Binding a GIY-YIG nuclease family protein from Streptomyces: a minibinder, one substitution at a time

Let's start with the surface the binder covers. On this GIY-YIG nuclease family protein from Streptomyces, it is a patch of helix crowded with arginines, bordered by a loop rich in prolines and by a few exposed aromatic rings. Much of it is positively charged, and some of it is greasy.

The target chain reads: MVNELQAQAARQRITAAYAAHEWAPHPNIDFGDLRATRKLAWAELESAGAPLDAPGQRIYLLGFVGPGPSLKLGMVTRTPSSPDNSVRQYLRSHERRAEAYRCFLVRAWISRPVRTMVRDWEQKALNAVGALDGTDRDGEYFYGADFDAAVAAAKAARKNSLAH

The 92-residue minibinder we begin with reads: SDKSFFKTLDSFIKILKKLMKSKNPKVRALAKLEKAFVEDQKEVIREDLEKAKKSGNKAVLKEVREVAREIIANQALEVAKIKQLDRESKKQ

Here is the predicted structure of the unmutated complex.
Amino acid sequence: MVNELQAQAARQRITAAYAAHEWAPHPNIDFGDLRATRKLAWAELESAGAPLDAPGQRIYLLGFVGPGPSLKLGMVTRTPSSPDNSVRQYLRSHERRAEAYRCFLVRAWISRPVRTMVRDWEQKALNAVGALDGTDRDGEYFYGADFDAAVAAAKAARKNSLAH
Amino acid sequence: SDKSFFKTLDSFIKILKKLMKSKNPKVRALAKLEKAFVEDQKEVIREDLEKAKKSGNKAVLKEVREVAREIIANQALEVAKIKQLDRESKKQ
């Protein structure tokens, strides 16, 4: 298990390096810090109130630092009889593809499983996150979005989805 | 093959080491950063391949290989950009 205080300090150093970087395409990154930050983000996912491979429909948010989008919102469905449908591997692949473009996972959240209406929830969550101040939306991706505000907006969108 | 991933990554590291000796300080800085990134990704790719092979899950292994190819292709483009920057500074 990652030491949480050490991993939080690593996340702070990476975030500060990107915030301070004015002219070069990449900050100088300590890759030990990067590994610790990845572990903390994955610990956030594992603490979501149900196992990652629990059956059901879920939405998720992935928060990145780097030259690309800072946030991705999506949905995933896990059926009990589908061993090839690993939520863990699905999210790992998103993390890894982002790293191809120097976007590194620093935050993550996934909802508890629900039985129905995840596609409607996803659409309303995308709209709600896109409406956040200072946020630019490009499909499932966002620039400038605050991660904690995005999680709150996505949760609130579930209530709107169920009101119908 | 999986072995070809590591041969390609090692060739990038060799190229980047040479670029770290460039007269252009921007080229040296970019090469240093990219070399550190290539070295980190080499270890992550090794770990992911080993875990996928131990799992016996062929779909996971296929996905890990596809992602590795994408990362390596992007690194090749970045190495080419740094080499081009170095060539441009030598025309000066």

Everything here is computed, not measured: the structures are predictions, and a computational model judges each change in binding from the predicted interface.

Two binder helices do the work. On helix 2, L30 and L33 rest against the target's P25 and H26, while A36 and F37 meet F31, with F37 also reaching R102 and F104. Acidic D40, E47 and D48 pair with the target's R35, R38, R92 and R96, and E34 pairs with R102. On helix 3, E63 and E70 pair with the target's R97, near V67, I71 and N74. This is our first working design.

1. The first candidate carries V44G, on helix 2. Carrying it, the binder forms a predicted interaction with the target that is far weaker than that of the working design, so V44 stays. Valine lies against the target's R96; glycine, with no side chain, hardly meets it. The neighboring binder residue Q41 also loses its hydrogen bond to R96. The lost nonpolar bulk is a likely reason.

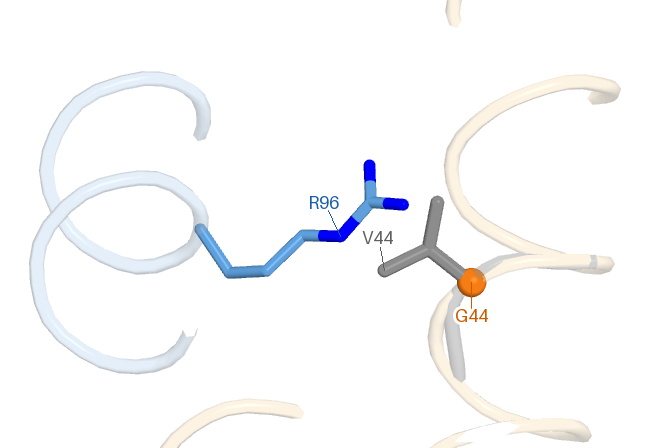
Close-up of V44G beside the target's R96, with the old side chain gray, the new one orange, the target blue, and the old binder laid onto the new pose. Only one of the repeated predictions is pictured each time, with dashes for its possible hydrogen bonds; a bond that most other predictions lack is treated as absent in the text.

2. Next door on helix 2, introduce I45T and what you get is a predicted decline in binding; the substitution is dropped. I45 only grazes the target's R96, whereas T45 hydrogen-bonds to it, and the binder's E43 gains a salt bridge with R35. Against that, N74 on helix 3 loses its contact with Y101. On balance, these contacts don't explain the decline.

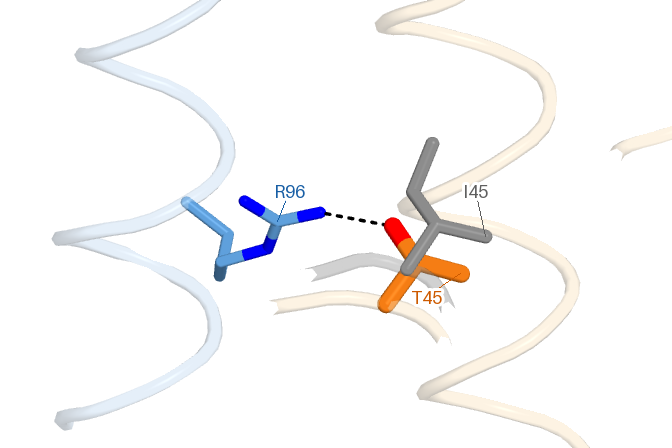
Close-up of I45T beside the target's R96.

3. Back to position 44 for V44N. It is predicted to be unfavorable for binding, and valine is kept. Asparagine is close to valine in size and still lies against the target's R96, but the binder loses Q41's hydrogen bond to R96 and N74's contact with Y101. Since the size is similar, the polarity of asparagine may be what suits this spot poorly.

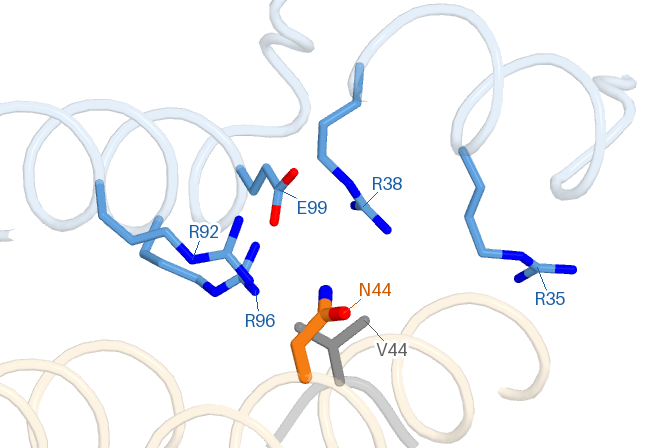
Close-up of V44N with the target's R35, R38, R92, R96 and E99.

4. This candidate pairs I45T with E63D on helix 3. In the double variant, the predicted bond with the target is weaker than in the working design, which stands unchanged. T45 again hydrogen-bonds to the target's R96. D63 keeps E63's hydrogen bond to S93 and its salt bridge with R97, but the shorter side chain no longer packs against S93. I45T also declined alone, so we can't say what E63D adds.

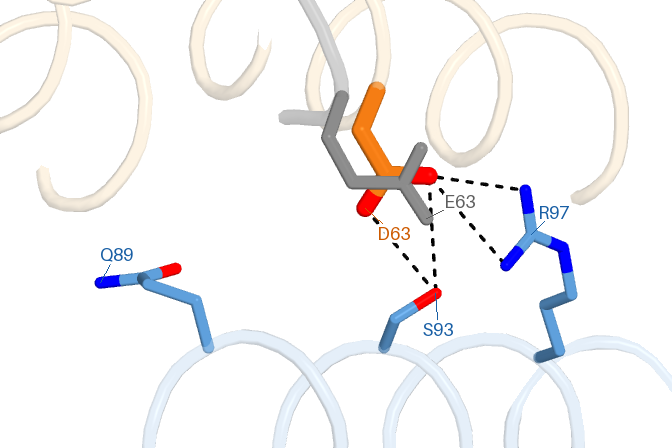
Close-up of E63D with the target's Q89, S93 and R97.

5. Now I45L, a swap between two greasy side chains of equal size. If the binder is edited this way, it is expected to bind the target less strongly, and I45 remains. Leucine grazes R96 just as isoleucine did. Elsewhere, the binder's N57 gains a hydrogen bond to the backbone of the target's D84, while N74 loses Y101. The contacts leave this result unexplained.

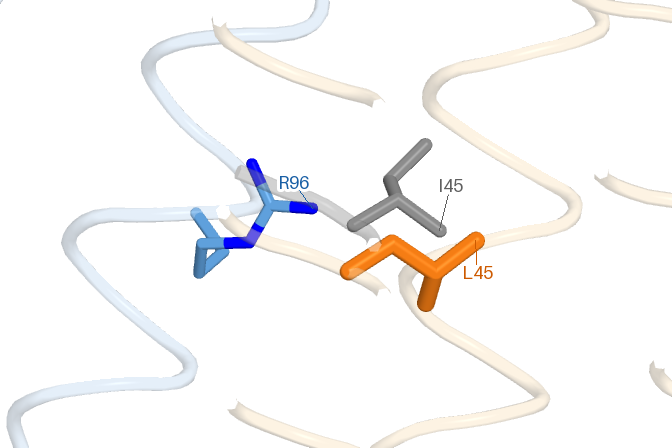
Close-up of I45L beside the target's R96.

6. Two helix 2 substitutions come together here, L33K and D48E. Carrying them, the binder forms a predicted interaction far weaker than that of the working design, and neither is kept. K33 still lies against the target's H26. E48 holds its salt bridge with R92 but loses the one with R96. Around them, D40 loses R38, Q41 loses E99 and V44 loses R96, though E66 gains a salt bridge with R97. Adding a positive charge near an arginine-rich surface may hurt, but the pair can't be separated.

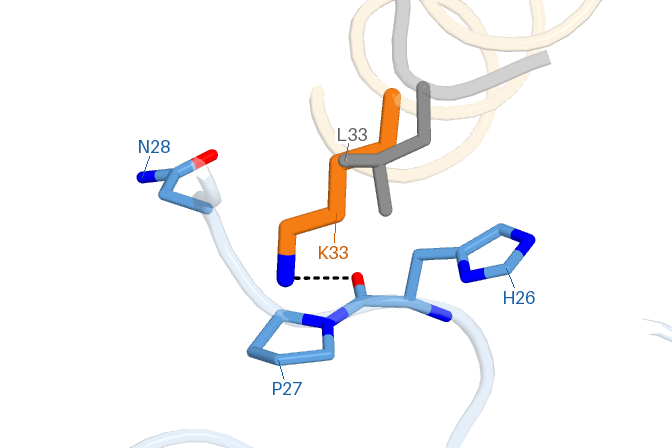
Close-up of L33K with the target's H26, P27 and N28.

7. On helix 3, introduce E70D and what you get is a predicted decline in binding, so E70 stays for now. Both side chains form a salt bridge with the target's R97, but glutamate also packs along that arginine and aspartate does not. The binder's V67 picks up a contact with S93. Aspartate carries the same charge on a shorter side chain, and that lost reach may be part of the reason.

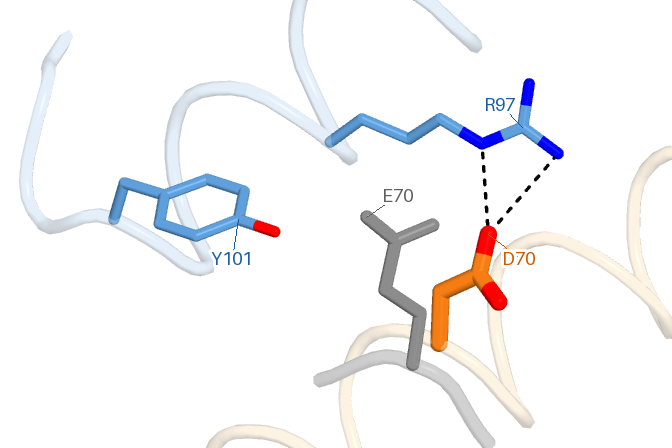
Close-up of E70D with the target's R97 and Y101.

8. The next pair is K26I with Q41H, both on helix 2. Together they are predicted to be strongly unfavorable for binding, and the working design is unchanged. K26 has no lasting contact with the target, while Q41 hydrogen-bonds to R96 and E99. The model can't place the edited binder dependably, so there are no new contacts to read. Losing Q41's hydrogen bonds could matter, but the pair hides each member's share.

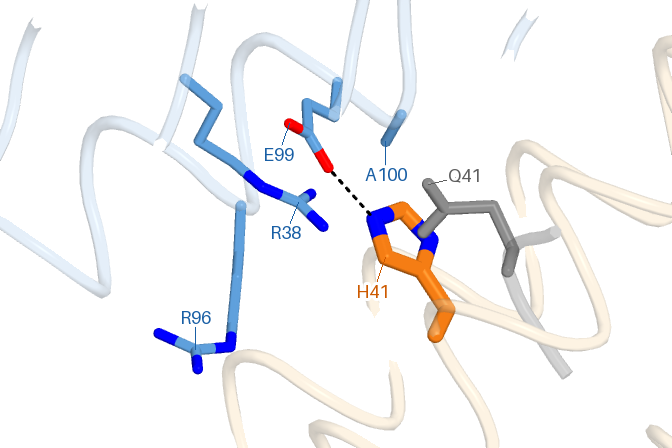
Close-up of Q41H with the target's R38, R96, E99 and A100.

9. Then D40N with E47L. In this variant, the predicted bond with the target is far weaker than in the working design, and both acids are retained. D40 touches F31 and forms salt bridges with R35 and R38; E47 forms one with R35. The new pose is too uncertain to interpret. Both substitutions remove a negative charge facing arginines, which is a plausible reason, though not one we can assign to either alone.

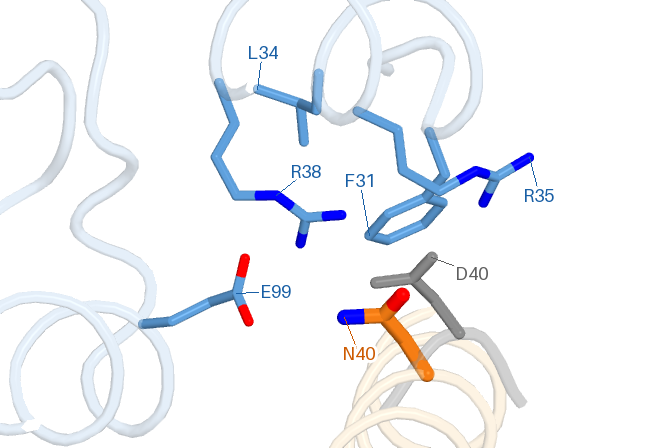
Close-up of D40N with the target's F31, L34, R35, R38 and E99.

10. D48L stands by itself. If the binder is edited this way, it is expected to bind the target much less strongly, so D48 stays. Aspartate bridges two target arginines, R92 and R96. Leucine is similar in bulk to many side chains here but has no charge to offer them, which probably matters. Again, the predicted pose is not reliable enough to show what replaces those bridges.

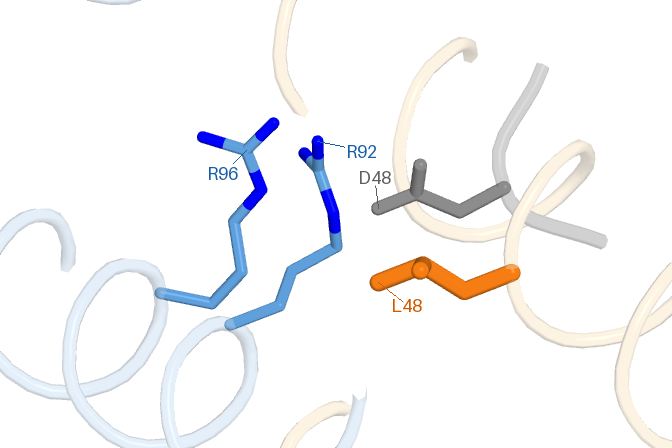
Close-up of D48L with the target's R92 and R96.

11. We return to position 33 with L33Y. Carrying it, the binder forms a predicted interaction with the target that is stronger than that of the working design, so Y33 is carried forward. Leucine touches only H26; tyrosine meets H26, I29, F31 and R102. On helix 3, N74 trades its contact with Y101 for a hydrogen bond to R102, and E70 no longer packs on R97. A broad aromatic ring seems to suit this mixed loop-and-ring surface.

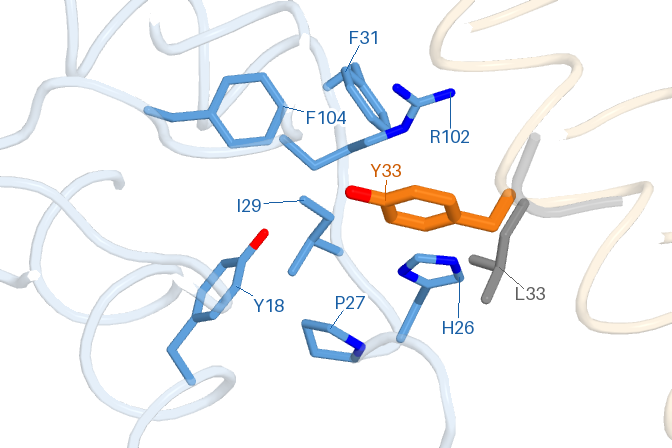
Close-up of L33Y with the target's Y18, H26, P27, I29, F31, R102 and F104.

12. With Y33 in place, introduce F37Y and what you get is no real shift in predicted binding; the working design keeps F37. Tyrosine retains the contacts with the target's F31, R102 and F104, then adds packing on E99 and a hydrogen bond to its backbone. The added hydroxyl may pay for its new bond by giving up water, leaving little net gain.

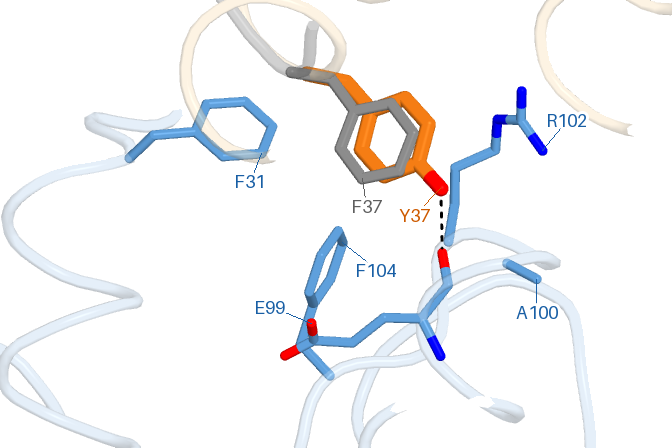
Close-up of F37Y with the target's F31, E99, A100, R102 and F104.

13. A36G on helix 2 arrives with E70I on helix 3. The pair is predicted to be favorable for binding, and both join the working design. Locally this looks like a loss: G36 hardly touches F31, and I70 gives up the salt bridge with R97 for light contact with R97 and A100. Nearby, though, Y33 gains a hydrogen bond to Y18 and packing on P27, and L30 moves from P25 to H26. N74 loses its hydrogen bond to R102. A smaller residue at 36 may let Y33 settle, but neither substitution was tried alone on this design.

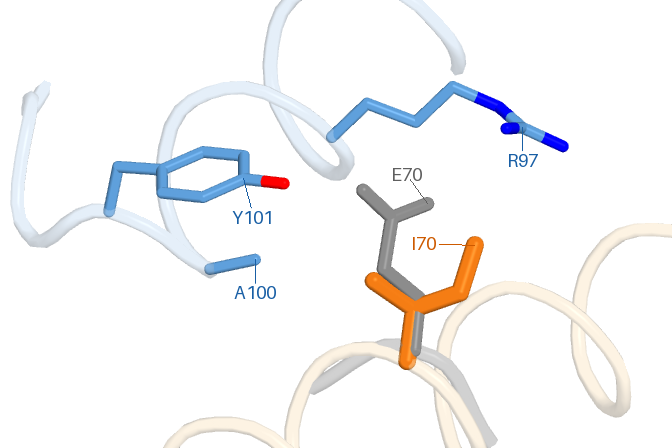
Close-up of E70I with the target's R97, A100 and Y101.

14. Next come E66D and Q75E, both on helix 3. In this variant, the predicted bond with the target is about as strong as in the working design, so neither is adopted. D66 grazes R97 as E66 did, while E75 gains a salt bridge with R102. I70 now packs on Y101, and N74 hydrogen-bonds to the backbone of A100. Against these, Y33 loses its hydrogen bond to Y18, and D40 sits close to the like-charged E99. Gains and losses may simply cancel.

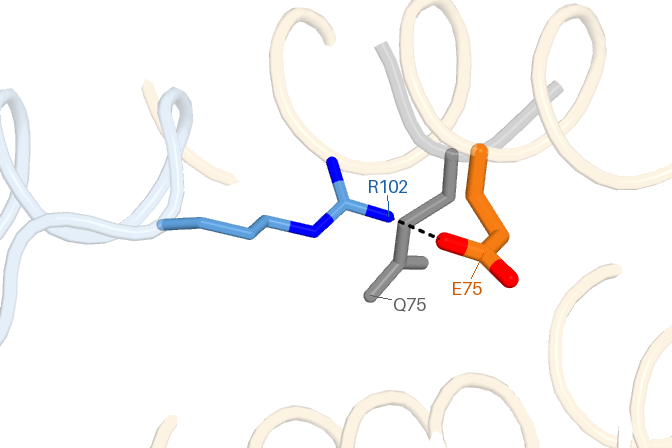
Close-up of Q75E beside the target's R102.

15. This candidate combines F37A on helix 2 with E66G on helix 3. If the binder is edited this way, it is expected to bind the target much less strongly, and both substitutions are rejected. F37 meets F31, R102 and F104; A37 keeps only F31. E66 merely grazes R97, and G66 has no lasting contact. Losing the large ring is a likely contributor, but the pair leaves E66G's share open.

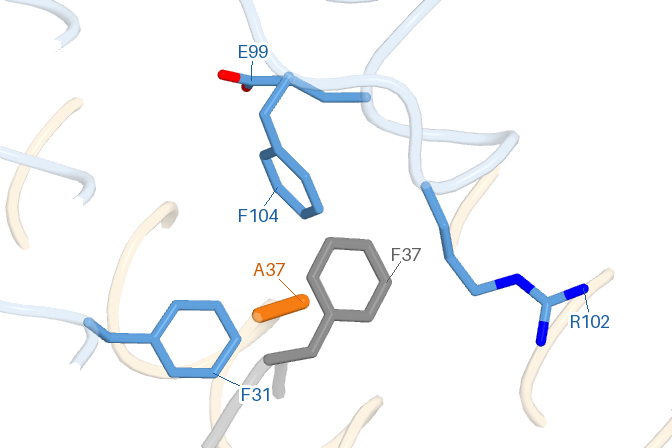
Close-up of F37A with the target's F31, E99, R102 and F104.

The best design overall therefore carries L33Y, A36G and E70I, and is predicted to bind far more strongly than the starting one: SDKSFFKTLDSFIKILKKLMKSKNPKVRALAKYEKGFVEDQKEVIREDLEKAKKSGNKAVLKEVREVARIIIANQALEVAKIKQLDRESKKQ

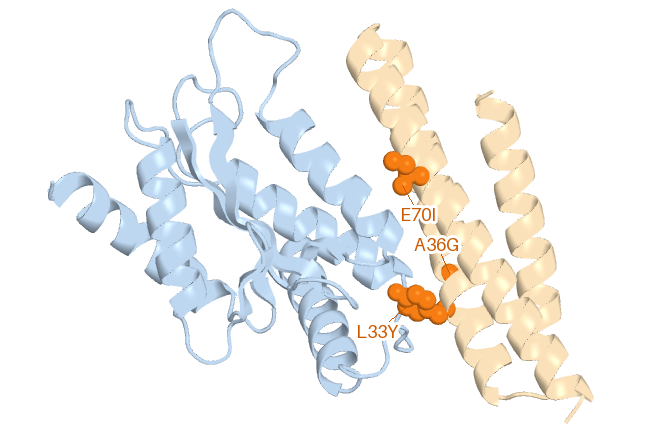
The whole final complex, with the target pale blue, the binder pale orange, and the side chains that differ from the start shown as orange spheres.

So what does this target want from a binder? The predictions favor acids facing its arginines. D48 is the clearest case, since leucine alone costs a great deal there; D40 and E47 point the same way, but only as a pair. At 33, they favor a tyrosine that can spread over the loop and F31. At 37, they favor a large aromatic ring, with phenylalanine and tyrosine about equal and alanine doing badly alongside E66G. At 44, nonpolar valine beats both glycine and asparagine.

Some positions call for caution. Isoleucine at 45 is best left alone, though the contacts don't say why. Glutamate at 70 beats aspartate, yet isoleucine there does well together with G36, so a salt bridge with R97 from that position isn't essential. Above all, the predictions advise against stripping charge from the acids that face arginines or trimming the side chains that fill the greasy spots, and they show that one more hydrogen bond or salt bridge doesn't guarantee a stronger binder.